Q: The target is a DUF4142 domain-containing protein from Methylocystis.

Target sequence: MLHMKFFSDDNGSMLASFARVVARSAAPMIAALWFALLGPTGSAVAGVLDDGQILGIYIQVNGFDAETALLGRALSHSSAVRNLATHVSTDHLGVRQAAYALAAKCKVSPVTPSERDAAAIEHGQVMTKLSSLKGAEFDKAYLRHEVAFHTAALEAVRQALEPSATCPDLRAHFKDVLPAFEHHLLETQALARELNVR

Starting minibinder: DDDDELTEEEEAELDKIADKFRKAVEKAKNSPKGLIEVIRALFRYREDNPPKFGSGEFEDLVEDVRDELLKVLGKQRD

The two are predicted to dock like this:
């Protein structure tokens, strides 16, 4: 049996508090993806990531959401949902490619997170579940997923990734991308309200 | 400007990889689950081999698979 975890107050407390808030306010699986990718580096000195670790996490999560948004583009019968999913998939694929270019500019290699395989399994289950739904049920589940994903993404970038970044180009990227992610969240929330998604 | 150009050997390897994935797409062309797995494998391959995929070549592969996935899934939507 595993020992009970103990959280420190400073950076470890911030990431642990973030995980608890995200888990309570979003689907546990989505919160687990973001939190699993932060991994054990979130111990007593959580939030102290190097640029390689930041880029490794960032690349993975952008890939996951781009894959999910491809389902929204293909399966939704709502043109509004398909348009949102097109913007989301296009932007996350572009951001993923930019992250590899940033790794080169910053002279670091992205570090694959230790939780990558577990996160990929959980994400595959999300994809399988979404692809089994049709019509309004698909739209509600997809929008709920995207709201939770972008809520967690914004918090992770603001609280852990941007503050830990040291390469100037990487910090500039996070400042430039945050408004786009925030726009995705607001757009998704507005459409979720229109479709009466809780 | 710091983006590395691929060597001739790296370009030949990428072409072989692209052919392998295009064959996987053809095999999975009527299977949305299979096409999703191909996209996931493409992203995993890039994560494991970042120096081999400069500014555009990996994205070209992803676009080809994405387009085929969208065609298959769009048919099932209708």
């Amino acid at each position: 049996m595993l020992h009970m975890k103990f959280f420190s107050d400073d950076n470890g407390s911030m990431l642990a508090s973030f995980a608890r808030v995200v888990a309570r306010s979003a689907a546990p699986m989505i919160a687990a993806l973001w939190f699993a990718l932060l991994g054990p580096t979130g111990s007593a000195v959580a939030g102290v990531l190097d640029d390689g670790q930041i880029l490794g996490i960032y690349i993975q999560v952008n890939g996951f959401d781009a894959e999910t948004a491809l389902l929204g583009r293909a399966l939704s019968h709502s043109s509004a949902v398909r348009n949102l999913a097109t913007h989301v998939s296009t932007d996350h694929l572009g951001v993923r490619q930019a992250a590899y270019a940033l790794a080169a500019k910053c002279k670091v290699s992205p570090v694959t997170p230790s939780e990558r395989d577990a996160a990929a399994i959980e994400h595959g289950q999300v994809m399988t579940k979404l692809s089994s739904l049709k019509g309004a049920e698909f739209d509600k589940a997809y929008l709920r997923h995207e709201v939770a994903f972008h809520t967690a993404a914004l918090e992770a970038v603001r609280q852990a990734l941007e503050p830990s970044a040291t390469c100037p180009d990487l910090r500039a990227h996070f400042k430039d991308v945050l408004p786009a992610f925030e726009h995705h969240l607001l757009e998704t929330q507005a459409l979720a309200r229109e479709l009466n998604v809780r | 400007d710091d983006d590395d150009e691929l060597t001739e050997e790296e370009e030949a390897e990428l072409d072989k990889i692209a052919d392998k994935f295009r064959k996987a797409v053809e095999k999975a062309k009527n299977s949305p689950k299979g096409l999703i797995e191909v996209i996931r494998a493409l992203f995993r391959y890039r994560e494991d081999n970042p120096p081999k995929f400069g500014s555009g070549e990996f994205e070209d592969l992803v676009e080809d698979v994405r387009d085929e996935l969208l065609k298959v899934l769009g048919k099932q939507r209708d």

All structures and binding effects here are computed predictions, not measurements.

What does R to L at position 77, in the binder's tail, do?

A: The variant is predicted to bind worse. R77 hydrogen-bonds to the backbone of target A74 and lies against target H77 and R82. A leucine side chain cannot make that bond, which may explain the loss, though the variant has no reliable placement on the target. The starting design remains the template, the base for further edits.

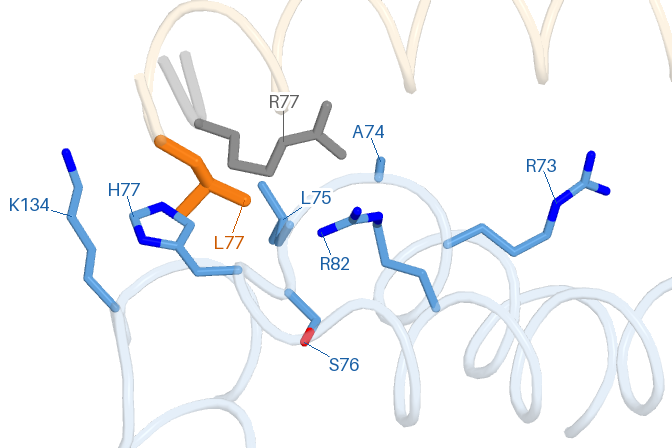
R to L at position 77, overlaid on the template's pose near target A74, H77 and R82, with the old side chain gray, the new one orange and target residues blue. Dashes in these pictures mark polar contacts in a single prediction; the text goes by what most predictions agree on, which may be fewer bonds.

Q: What about F to K at position 43, in the binder's second helix?

A: The modelled interaction gets much weaker. F43 rests against target G63, E67, L93 and R96. No dependable pose emerges with lysine, but a flexible, charged chain is probably a poor substitute for a broad nonpolar ring on this patch.

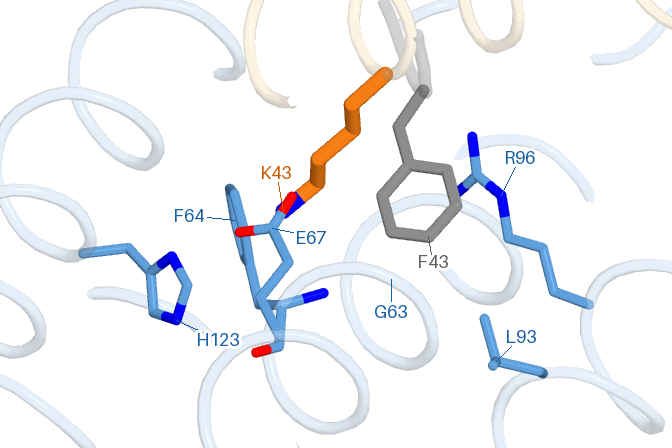
F to K at position 43, overlaid on the template's pose near target G63, E67, L93 and R96.

Q: And E to R at position 59, in the third helix?

A: It underperforms in silico. E59 only grazes target L93 and Q97, and the arginine's placement is uncertain. The edit reverses a charge, but these faint contacts do not explain the result.

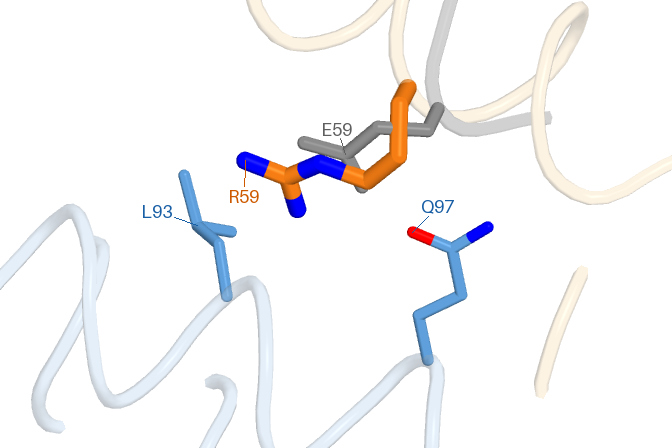
E to R at position 59, overlaid on the template's pose beside target L93 and Q97.

Q: How about I to R at position 39 with L to A at position 69, in the second and third helices?

A: Together they are predicted to destabilize the complex greatly, leaving no clear binding arrangement. In the template, I39 brushes target E67 and L70, and binder L69 leans on that same leucine. Adding charge and removing nonpolar bulk there could both hurt, but their effects cannot be separated.

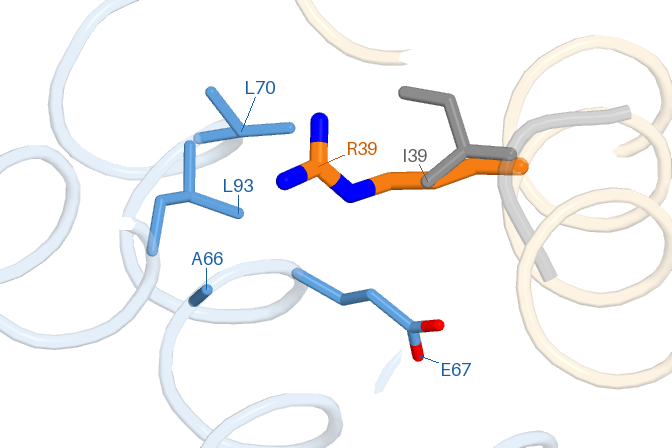
I to R at position 39, overlaid on the template's pose near target A66, E67, L70 and L93.

Q: What happens with R to Y at both positions 40 and 46, in the second helix?

A: This variant is predicted to bind far worse. R40 forms a salt bridge with target E67 and a hydrogen bond to the backbone of target A120, while binder R46 rests on target Y100. Neither tyrosine can be placed reliably. Losing the salt bridge is a plausible cost, though either edit may be responsible.

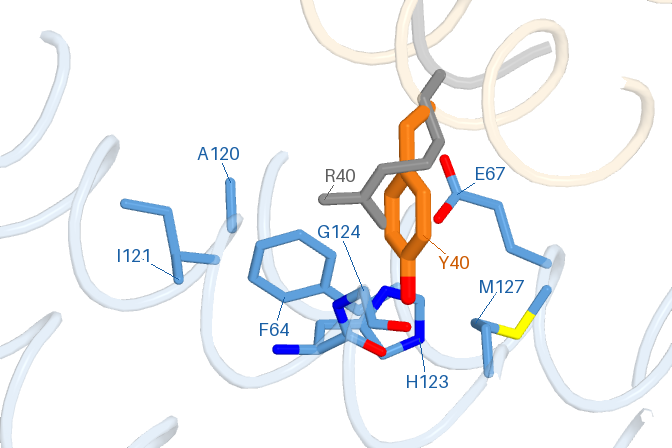
R to Y at position 40, overlaid on the template's pose near target E67, A120 and M127.

Q: And R to F at position 44, on the same helix?

A: It underperforms by a wide margin in silico, with no settled pose. R44 sits near the like charge of target R116, but also forms a salt bridge with target D117. Phenylalanine removes both the repulsion and the attraction, and a nonpolar ring probably suits these charged neighbours poorly.

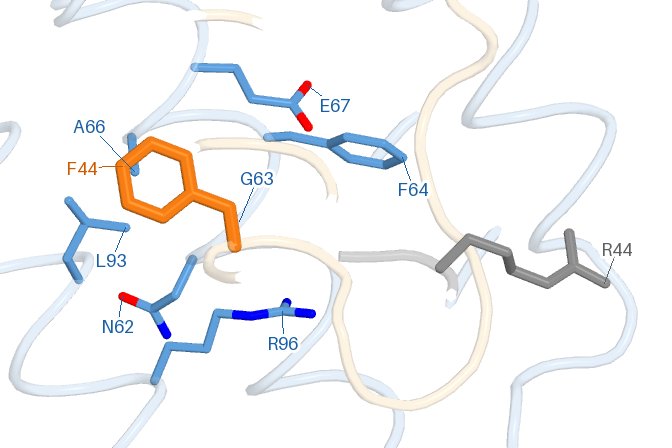
R to F at position 44, overlaid on the template's pose with target F64, E67 and R96.

Q: What if I to R at position 39 comes with P to L at position 50, in the loop after that helix?

A: The modelled interaction becomes far weaker. P50 lies against target Y100, and replacing a rigid proline may loosen the loop. Both variants carrying binder R39 lack a trustworthy pose, which casts suspicion on that arginine, but neither tests it alone.

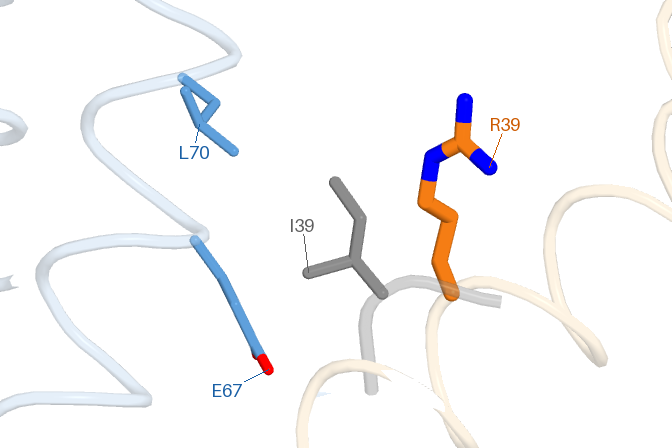
I to R at position 39, overlaid on the template's pose beside target E67 and L70.

Q: How does I to Y at position 36, in the second helix, fare with E to Q at position 59?

A: The pair is predicted to destabilize the complex severely. I36 makes a nonpolar contact with target L71, whereas binder E59 hardly reaches the target. Tyrosine may be too bulky for that spot, but with paired edits and no reliable structure, this is only an inference.

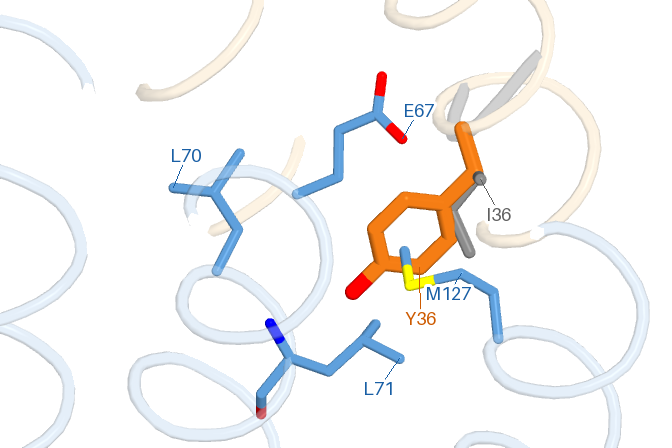
I to Y at position 36, overlaid on the template's pose near target L70, L71 and M127.

Q: And F to Q at position 43 with R to H at position 77?

A: Predicted binding is much worse, and the new contacts are uncertain. Glutamine puts a polar group where the ring meets target G63 and L93, and the shorter histidine may not reach the backbone of target A74. Either could contribute. The template is still the starting design.

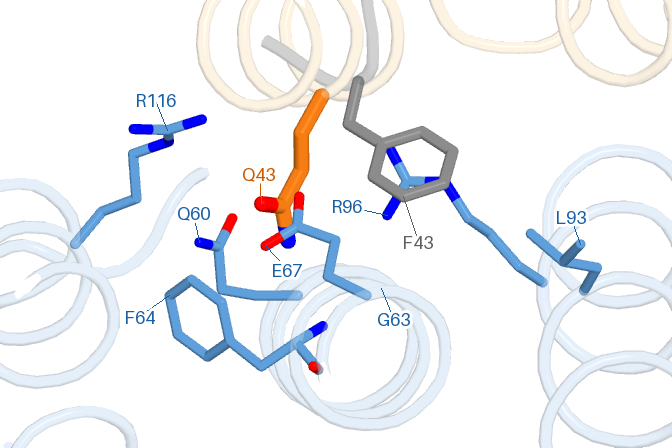
F to Q at position 43, overlaid on the template's pose near target G63, E67, L93 and R96.

Q: What about R to G at position 46 with R to Y at position 66, in the third helix?

A: This variant is predicted to bind better and becomes the template. R66 sits close to another positive residue, target R73. Y66 instead settles against target A66, L70 and L93 and hydrogen-bonds to that alanine's backbone. Binder G46 exchanges side-chain packing on target Y100 for a backbone hydrogen bond to it, and binder P50 and F53 gain contacts with target P110 and Y100, respectively. Replacing repulsion with packing plausibly helps, but the credit belongs to the pair.

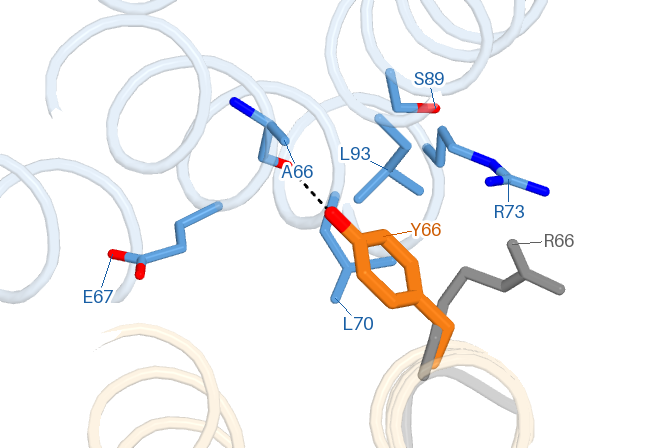
R to Y at position 66, with target A66, L70, R73 and L93.

Q: On that template, what do F to L at position 43 and E to D at position 47, both in the second helix, do?

A: Predicted binding is about the same, although the pose shifts. L43 keeps contact with target E67, L93 and R96 but loses G63 and A66. The shorter acid at binder position 47 keeps the salt bridge to target R96, loses the one to R116 and packs against Y100. Preserving nonpolar and acidic character may be why the pair is tolerated. Neither edit is kept.

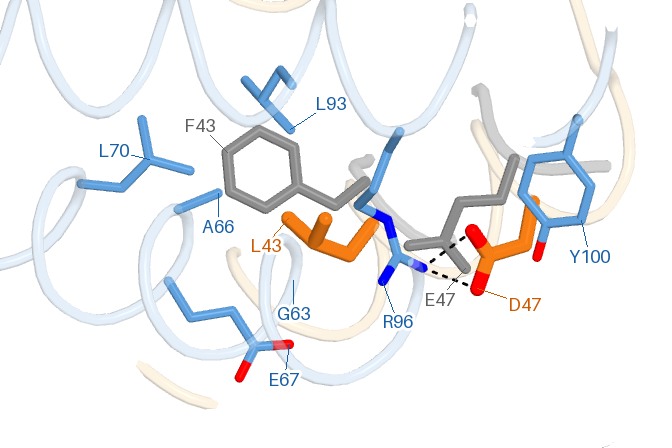
F to L at position 43 and E to D at position 47, with the old binder overlaid on the new pose near target L93, R96 and Y100.

Q: And F to T at position 53, in the loop between the second and third helices?

A: The modelled interaction gets much stronger, and this becomes the template. F53 lies against target R96 and Y100, while T53 meets target A101. The binder shifts, bringing its I36 against target S131 and its I39 against target E67 and L70, while its R40, F43 and R44 lose some packing. The smaller loop residue may let the whole binder seat more favorably.

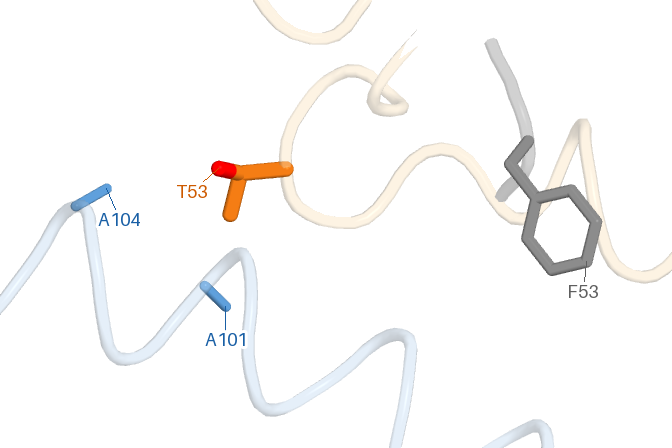
F to T at position 53, with the old binder overlaid on the new pose beside target A101 and A104.

Q: What comes of P to V at position 32 with I to A at position 36, both in the second helix?

A: The pair outperforms the template in silico, and both edits are carried forward. Where P32 only skims target S131, V32 packs against target L75 and S131. Binder A36 keeps the contact with target L71 but gives up M127 and S131. Elsewhere, binder F43 reaches target L70. Redistributing nonpolar bulk may improve the fit, though neither edit is tested alone.

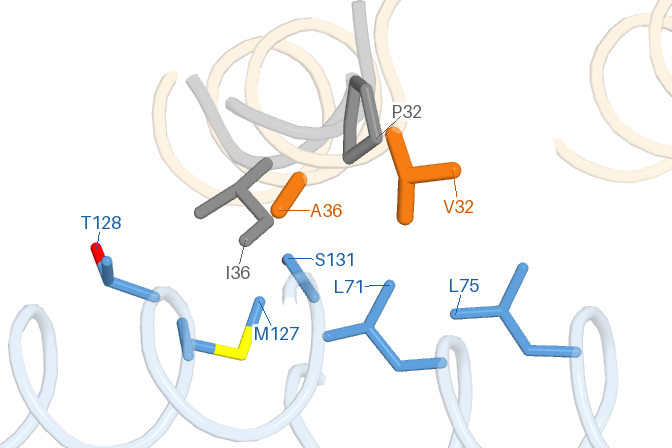
P to V at position 32 and I to A at position 36, with target L71, L75, M127 and S131.

Q: How about G to Q at position 46 with G to E at position 74, in the tail?

A: The modelled interaction is essentially unchanged, so the template stays. G46 now scarcely meets the target, and G74 has no steady contact. Q46 hydrogen-bonds to target R96 and Q97 and lies on Y100, while binder E74 touches target A74. However, the pose shifts and binder A36 and I39 lose target L71, which may offset the gains.

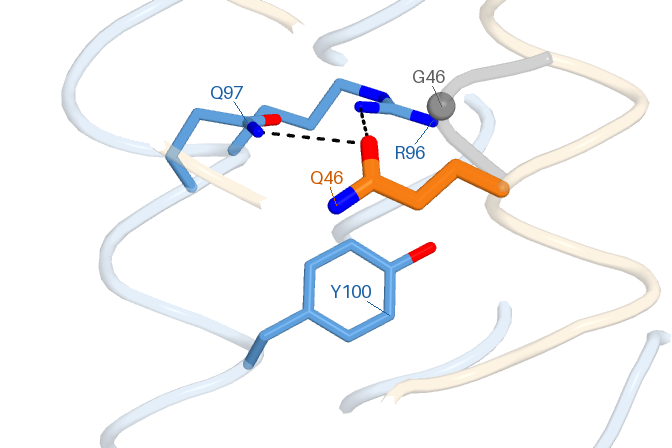
G to Q at position 46, with target R96, Q97 and Y100.

Q: And G to E at position 74 alone?

A: It performs on a par with the template in silico and is not kept. E74 again meets target A74, and binder R44 regains its salt bridge with target D117, but the shifted pose loses packing on target L71 and M127. The similar result suggests that binder Q46 adds little in the previous variant, despite its hydrogen bonds.

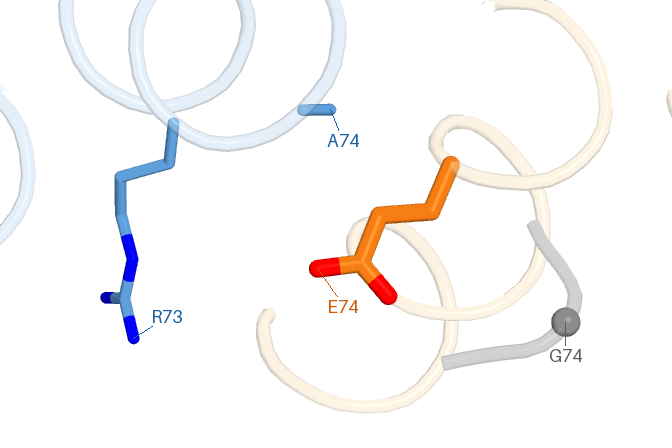
G to E at position 74, with the old binder overlaid on the new pose beside target R73 and A74.

Q: What if E to R at position 59 joins G to E at position 74?

A: Predicted binding again stays level, and neither edit is kept. E59 now packs against target L93 and Q97, and arginine retains only the Q97 contact. The other changes resemble those with binder E74 alone. Since the same arginine underperforms in the starting design, its effect seems to depend on the surrounding interface.

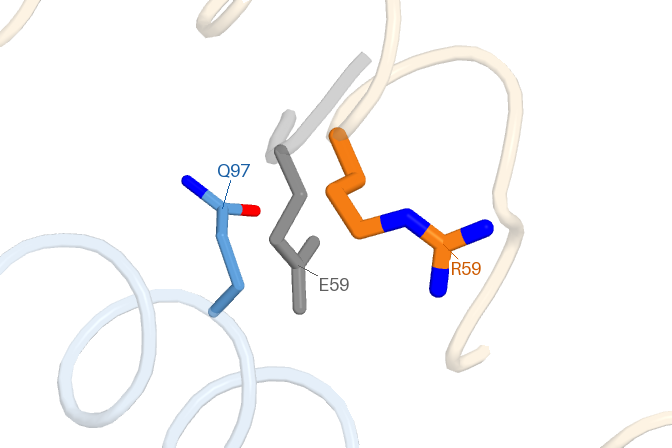
E to R at position 59, with the old binder overlaid on the new pose beside target Q97.

Q: Which design comes out best overall?

A: The current template, which has a confidently modelled interface and is predicted to bind far better than the start. It carries P to V at position 32, I to A at position 36, R to G at position 46, F to T at position 53 and R to Y at position 66.

Final sequence: DDDDELTEEEEAELDKIADKFRKAVEKAKNSVKGLAEVIRALFRYGEDNPPKTGSGEFEDLVEDVYDELLKVLGKQRD

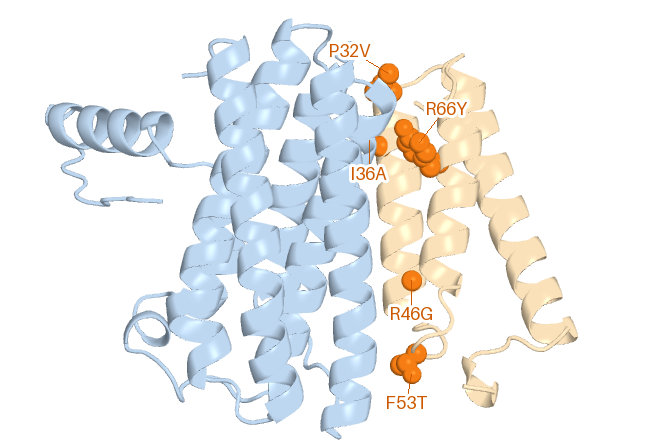
The whole final complex, with the target pale blue, the binder pale orange and side chains that differ from the start as orange spheres.

Q: What does this target want from a binder?

A: The predictions favor nonpolar coverage of target L70, L71, L75 and L93, supplied by binder V32, A36, I39 and F43 on one helix and F58, V62, Y66 and L73 on the next. Around that patch, they favor complementary charges: binder E47, E63 and D78 pair with target R116, R73 and R82, respectively. At binder position 53 they prefer a small threonine to phenylalanine, the only gain traced to a single edit.

They disfavor lysine at binder position 43, phenylalanine at 44 and leucine at 77. Less certainly, because the evidence comes from paired edits, they favor keeping binder R40, P50 and L69 and avoiding arginine at 39 or 66 and a bulky ring at 36. Extra contacts from positions 46 and 74 bring no predicted gain when packing on target L71 is lost alongside them.